Designing an antibody Fv against a Paenibacillus DUF3006 protein

How do you grip a surface where acidic side chains sit right beside greasy ones? Covering a carboxylate costs it its water, so a binder has to offer polar partners while still packing against the hydrophobic neighbours. That was the problem posed by this largely β-stranded site on a DUF3006 domain-containing protein from Paenibacillus.

Target sequence: MIRGVIELFECDIATIKVDDHTIEYPKHLLPIDAQVGDIVLIEGNKITLDKEATDAYKREADEAGRTEV

Starting Fv, heavy chain (HC) and light chain (LC) variable domains: VH: QVQLVQSGAEVKETGESLNISCKVSGNGSRTGLISWVRQMPGNGLEWMGRINLRKQETNYRPSFQGHVTISADKSTSTAYLQWRSLKASDTAMYYCARRVFTFNPEDNELVPVAIWGQGTMVTVSS VL: EIVMTQSPLTLPVTPGAPASISCRSSQSLLDQISFSFLDWYLQKPGQSPQLLIYLVYNLASGVPDRFSGSGSGTDFTLKISRVEAEDVGVYYCMQSVGGRDFGQGTRLEIK

The two are predicted to dock like this:
Amino acid sequence: MIRGVIELFECDIATIKVDDHTIEYPKHLLPIDAQVGDIVLIEGNKITLDKEATDAYKREADEAGRTEV
Amino acid sequence: QVQLVQSGAEVKETGESLNISCKVSGNGSRTGLISWVRQMPGNGLEWMGRINLRKQETNYRPSFQGHVTISADKSTSTAYLQWRSLKASDTAMYYCARRVFTFNPEDNELVPVAIWGQGTMVTVSS
Amino acid sequence: EIVMTQSPLTLPVTPGAPASISCRSSQSLLDQISFSFLDWYLQKPGQSPQLLIYLVYNLASGVPDRFSGSGSGTDFTLKISRVEAEDVGVYYCMQSVGGRDFGQGTRLEIK
């Protein structure tokens, strides 16, 4: 199970970066709320939006910022 | 469909500057990694370096660092290979290449697409 | 930087005979997604290189099944079960785990 990051949307193409490689994926096959910077999960040849990983990353950033308030 | 179209052949003298180009067209033309590959006469392929078109980040093979400059204009989706001062040993065929994995909906698979430019012959005489 | 070493560098083959080309890397080509990023390219006379095999084993689109790839880690092999005249050219292995490094090339000739 491998994670990539949505780098760009251009027309119906989502560009996803995985290490030193680029994947072009149809945007309409992603959830409608997919955004640049979202983490995607690659399982074999299937790509899904990994909301848990994206949300966990955002939650960790919020918890780190909490100590500064 | 992605295509890579390179600028025409060049005949130059040592010490001259040169800028050759590789235009990327089709879907995804603003993204991906564009490599430059040198092939000296009678010799094999040598990867020189690459550029990320979106991020404008470059990586060079150490032996080419400082000798050539790789750049891009992302508004025109064009990658460049530049010399400030050509040497006779720069005589070679130069290719640009792009490889991405694409989703194939018929097979529900991710497959690579490897696209090469037609090549730019550079001849440098003293 | 990964040194890719091919053998043989020149391979004369009788038409219809099998051919085998070896590629060895100076370090493992496995990456964090557990794939070996080892490709094979063919450059036919007067042409740009074309992809034959990706991720060690997989035939690129339009490549006949008389081509096959094998290997792991540092040792990789391209095989042609029956060489045809259209197979003439220079074969390169290339790693793409980090950066790109080509082997020296193997020139396949009909003898």
């Amino acid at each position: 199970m491998i994670r990539g990051v949505i780098e760009l949307f251009e027309c119906d193409i989502a560009t996803i970066k995985v290490d030193d490689h680029t994947i072009e994926y149809p945007k309409h096959l992603l959830p409608i709320d997919a955004q640049v910077g979202d983490i995607v999960l690659i399982e074999g040849n299937k790509i899904t939006l990994d909301k848990e990983a994206t949300d966990a990353y955002k939650r960790e950033a919020d918890e780190a910022g909490r100590t500064e308030v | 469909q992605v295509q890579l179209v390179q600028s025409g052949a060049e005949v130059k003298e040592t010490g001259e500057s040169l800028n050759i180009s590789c235009k990327v067209s089709g879907n995804g033309s603003r993204t991906g990694l564009i490599s430059w590959v040198r092939q000296m006469p009678g010799n094999g392929l040598e990867w020189m370096g690459r550029i990320n078109l979106r991020k404008q980040e470059t990586n060079y093979r150490p032996s080419f660092q400082g000798h050539v400059t790789i750049s891009a204009d992302k508004s025109t989706s064009t990658a460049y290979l530049q010399w400030r001062s050509l040497k006779a040993s720069d005589t070679a065929m130069y290719y640009c290449a792009r490889r991405v994995f694409t989703f194939n909906p018929e097979d529900n698979e991710l497959v690579p697409v490897a696209i090469w430019g037609q090549g730019t012959m550079v001849t440098v005489s003293s | 930087e990964i040194v890719m070493t091919q053998s043989p560098l020149t391979l004369p083959v009788t038409p219809g005979a099998p051919a085998s080309i070896s590629c060895r890397s100076s370090q493992s080509l496995l990456d964090q997604i557990s794939f070996s990023f080892l490709d094979w390219y063919l450059q036919k006379p007067g042409q740009s290189p074309q992809l034959l095999i990706y991720l060690v084993y997989n035939l690129a689109s339009g490549v006949p099944d008389r081509f096959s790839g094998s290997g792991s880690g540092t040792d990789f092999t391209l095989k042609i079960s029956r060489v045809e005249a259209e197979d003439v050219g220079v074969y390169y292995c290339m790693q793409s785990v980090g950066g790109r490094d080509f082997g020296q090339g193997t020139r396949l000739e009909i003898k």

Every structure and binding effect here came from a prediction model, and none was measured. Numbering runs sequentially along each chain, without an antibody scheme, and residues not marked HC or LC belong to the target. Each variant was built on and compared with the reference, meaning the best design up to that point.

1. Consider HC R54A, R99P, F101M and F103A, which together worsened predicted binding. In the reference, HC R54 hydrogen-bonded to the backbone of E7, while HC R99 only brushed H21. HC F101 and F103, in CDR-H3, paired backbone to backbone with the target strand at T22 and E24, their rings covering I23, Y25, P26 and L29. The variant could not be placed confidently, so no single replacement could be blamed, and it was dropped.

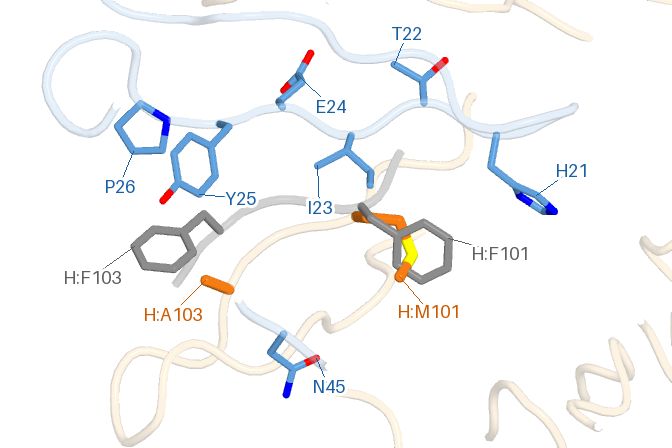
HC F101M and F103A laid onto the earlier pose near target H21 to P26 and N45, with old side chains gray, new ones orange and target residues blue. These views use one predicted model apiece and draw its polar contacts as dashes; the discussion ignores those that don't recur across predictions.

2. The model said HC F101W left the interface about as strong as before. Tryptophan kept the backbone pairing and I23 contact, added packing on H21 and T22, and hydrogen-bonded to H21. Meanwhile, HC T31 lost its packing on T15 and HC R54 on E7, perhaps cancelling those gains. The reference stayed.

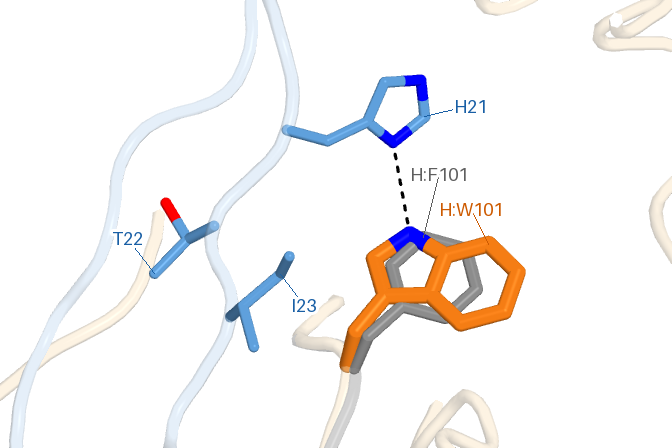
HC F101W beside target H21, T22 and I23.

3. With HC P105E, predicted affinity rose. The CDR-H3 proline had made no steady contact, whereas glutamate packed on P26 and L29. Even a charged side chain has methylene groups to pack with, and that extra reach may explain the gain, as might a less constrained loop. This became the reference.

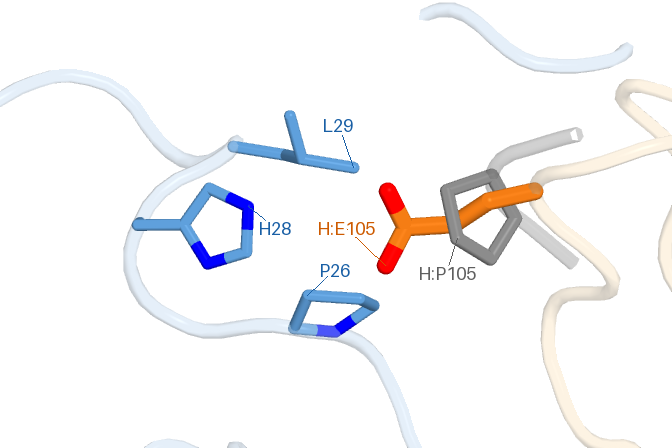
HC P105E with target P26, H28 and L29.

4. For LC F35I, the computed verdict was an equivalent binder. The CDR-L1 ring had rested on I2, and the shorter isoleucine found no steady partner. Elsewhere, LC R100 gained a salt bridge to D20 as HC R50 lost packing there. The ring's contact seemed dispensable in this setting, but the replacement was not kept.

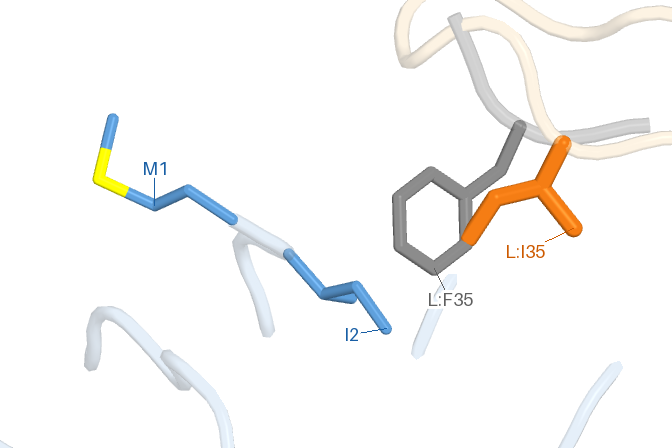
LC F35I near target M1 and I2.

5. Take HC F101I, which improved modelled binding. Isoleucine preserved the backbone bonds to T22 and E24 and packed on H21 as well as I23. HC L110 traded I23 for N45, HC R54 lost its contact with L8, and an unfavorable approach of LC D31 to D19 disappeared. Tryptophan had also reached H21 without benefit, so I would look to those shifts, or to the preference of β-branched residues for strand geometry. It became the reference.

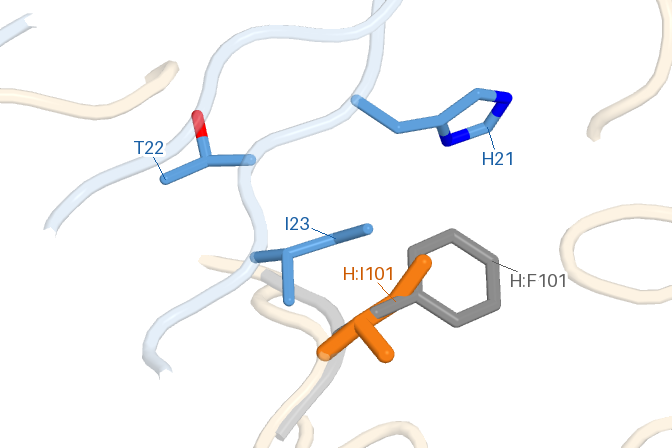
HC F101I against target H21, T22 and I23.

6. According to the model, HC I101L greatly weakened the interface. Leucine retained the backbone pairing and I23 contact but let go of H21, while HC L110 returned to I23 and lost both its packing and its backbone hydrogen bond at N45. These residues are isomers, which suggests that shape mattered beyond hydrophobicity alone. Isoleucine stayed.

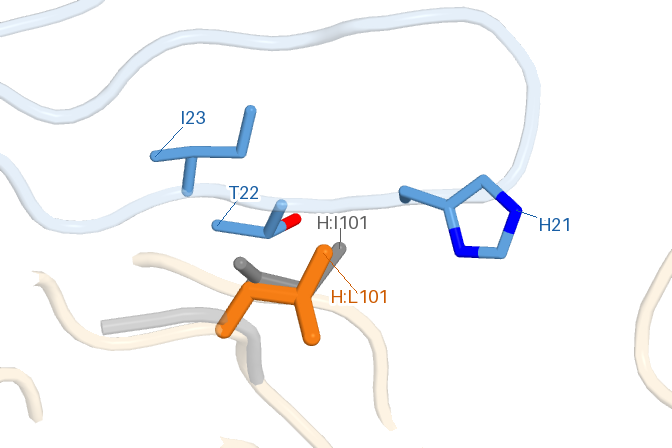
HC I101L alongside target H21, T22 and I23.

7. When the binder carried HC L110V, its expected affinity fell sharply. This CDR-H3 leucine had packed on N45 and hydrogen-bonded to it through the backbone. With valine there was no trustworthy pose to inspect. A shorter side chain, branched closer to the backbone, may have spoiled the loop's fit, and leucine was retained.

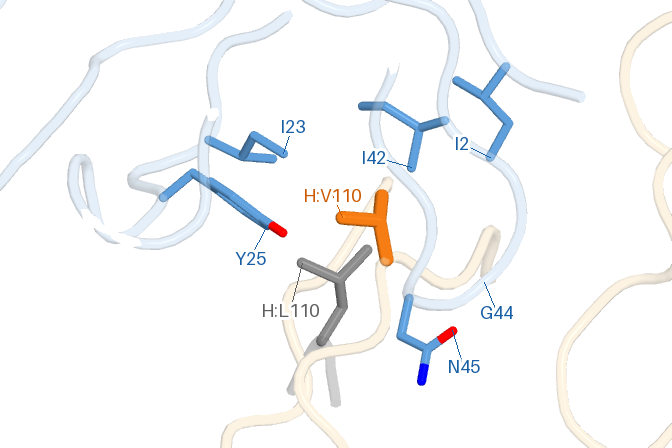
HC L110V with target I2, I23, Y25, I42, G44 and N45.

8. On LC F37Y, the prediction was an improved binder. Neither phenylalanine nor tyrosine made steady target contact at this CDR-L1 position, so the contacts did not explain the gain. The hydroxyl might have helped organize the antibody's own loops, though that is a guess. Tyrosine went into the reference.

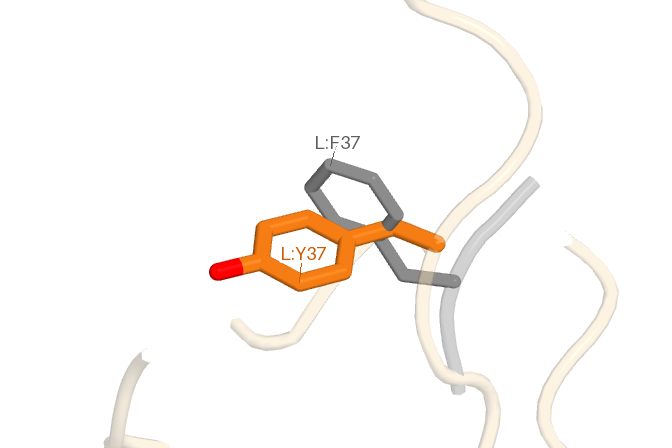
LC F37Y, with no target residue close enough to be drawn.

9. Consider HC R30S, which reduced predicted binding. The CDR-H1 arginine had formed a salt bridge with E10, and serine offered a hydrogen bond instead. A small neutral side chain was apparently a poorer partner for that glutamate than a long cationic one. The reference was unchanged.

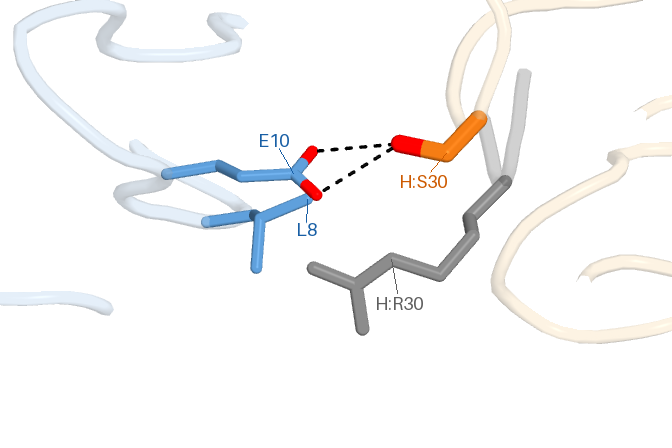
HC R30S near target L8 and E10.

10. The model said LC R100W weakened the interface considerably. The CDR-L3 arginine had been salt-bridged to D20, whereas tryptophan made no steady contact. LC Y37 picked up packing on H21, but LC F35 lost I23 and LC S36 lost its hydrogen bond to H21. Removing a countercharge for D20 probably contributed, along with the disturbance of CDR-L1. Arginine stayed.

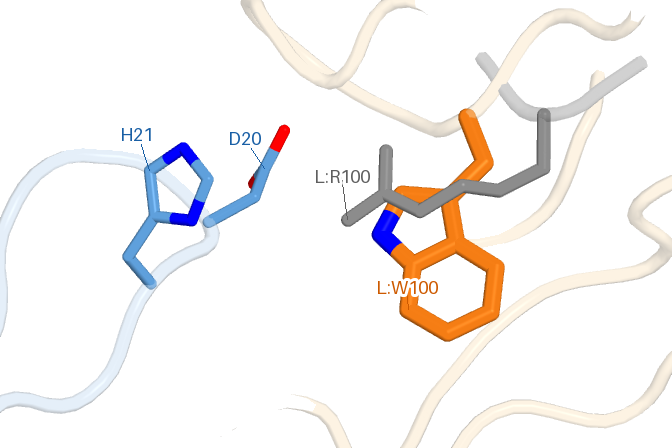
LC R100W next to target D20 and H21.

11. With HC G32K, L33F and L110Q plus LC F35H, predicted affinity dropped steeply. Previously, HC G32 had grazed T22, HC L33 packed on D20, HC L110 held N45 and LC F35 packed on I23. The set added bulk in CDR-H1 and made hydrophobic positions more polar. Either could have hurt, but the pose was too uncertain to say, and the set was discarded.

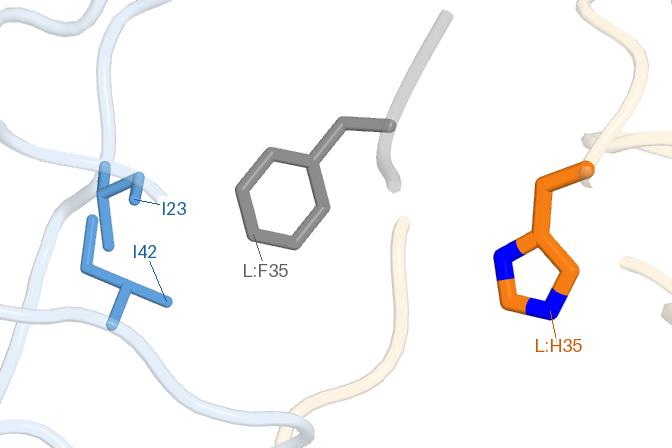
LC F35H laid onto the earlier pose near target I23 and I42.

12. For HC N27A and R98L with LC I33T and R100E, the computed verdict was an impaired binder. The salt bridges from HC R98 to E24 and LC R100 to D20 vanished, as did the faint contacts of HC N27. LC I33 had packed on I2, while threonine only skimmed D19. The pose shifted, gaining hydrogen bonds to T15 and D19 but also losing the HC R30 salt bridge to E10. Poorer charge matching was a plausible cause, although no replacement was isolated. None was kept.

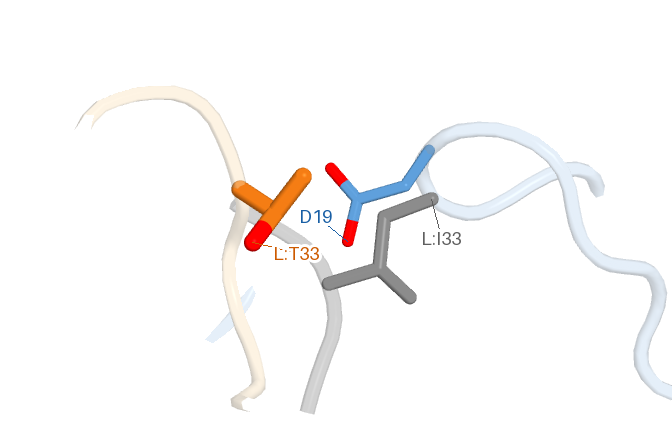
LC I33T near target D19, with the old binder laid onto the new pose.

13. Take HC T31G, N52R and V100T with LC D31A, which together improved predicted binding. In CDR-H2, HC N52 had hardly reached K17. Arginine formed a salt bridge with E7 and hydrogen-bonded to T22 and the backbones of D19 and H21, despite lying against the like-charged K17. HC G31 gave up firm packing on T15, HC T100 packed on T22 and E24 as valine had, and LC position 31 remained out of steady contact. HC K55 lost its salt bridge to E7, and HC R30 exchanged its E10 salt bridge for packing and a backbone hydrogen bond. The new arginine's network was suggestive, but the credit belonged to the whole set, which became the reference.

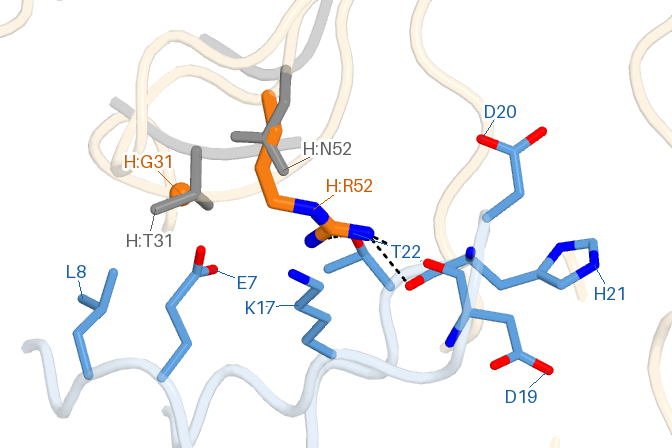
HC N52R and T31G with target E7, L8, K17 and D19 to T22.

14. In this new background, the model said HC R30S weakened the interface again. Serine scarcely contacted E10, where arginine had packed and made a backbone hydrogen bond. HC L33 lost D20 and H21, and HC R52 lost its bond to D19, outweighing, it seemed, new hydrogen bonds to T22 and N45. Since this reference had no HC R30 salt bridge to lose, side-chain length probably mattered as well as charge. Arginine was kept.

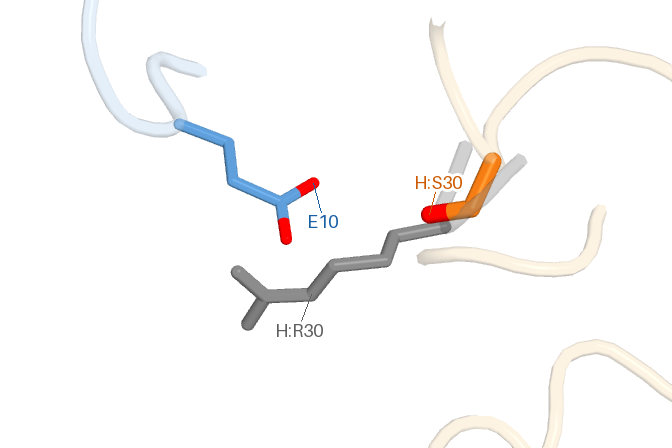
HC R30S near target E10, with the old binder laid onto the new pose.

15. With HC S29P, expected affinity held about steady. The CDR-H1 serine had just brushed E10, and proline packed on I13 and E24. However, packing was lost from HC R30 on E10, HC T100 on T22 and LC S36 on H21. It looked like an even trade, and the reference stood.

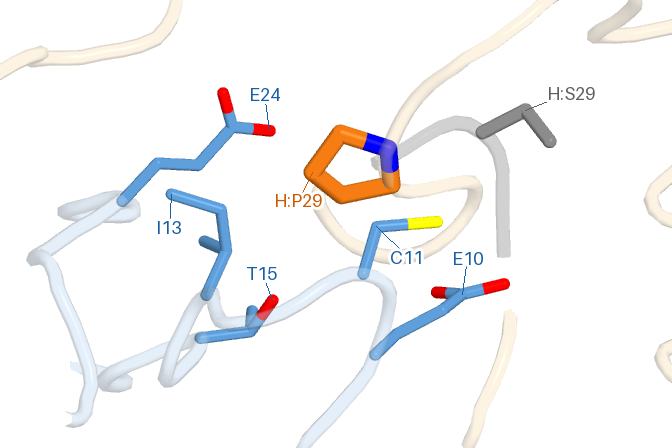
HC S29P among target E10, C11, I13, T15 and E24.

The best design overall was variant 13, carrying HC T31G, N52R, V100T, F101I and P105E with LC D31A and F37Y. Its predicted binding was far better than the starting design's, and its interface was modelled with confidence.

Final sequence: VH: QVQLVQSGAEVKETGESLNISCKVSGNGSRGGLISWVRQMPGNGLEWMGRIRLRKQETNYRPSFQGHVTISADKSTSTAYLQWRSLKASDTAMYYCARRTITFNEEDNELVPVAIWGQGTMVTVSS VL: EIVMTQSPLTLPVTPGAPASISCRSSQSLLAQISFSYLDWYLQKPGQSPQLLIYLVYNLASGVPDRFSGSGSGTDFTLKISRVEAEDVGVYYCMQSVGGRDFGQGTRLEIK

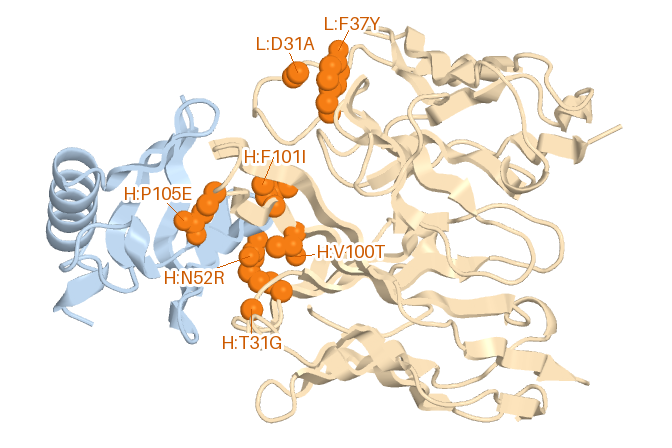
The whole final complex, with the target pale blue, the binder pale orange and side chains that differ from the start shown as orange spheres.

So what did this target want? The predictions favored a CDR-H3 paired backbone to backbone with T22 and E24, with β-branched isoleucine at HC 101, glutamate at HC 105 reaching P26, H28 and L29, and leucine at HC 110 against N45. The ring of HC F103 covered Y25, P26 and L29, though it was never tested alone. Around that core, they favored arginines facing the acidic residues: HC R30 at E10 and LC R100 at D20, with less direct support for HC R52 at E7, HC R98 at E24 and HC R50 at D20. Tyrosine was preferred at LC 37 for reasons the contacts left open.

The predictions argued against leucine at HC 101, valine at HC 110, serine at HC 30 and tryptophan at LC 100. They also suggested checking the whole interface after each replacement, because a new local contact often came with a loss somewhere else.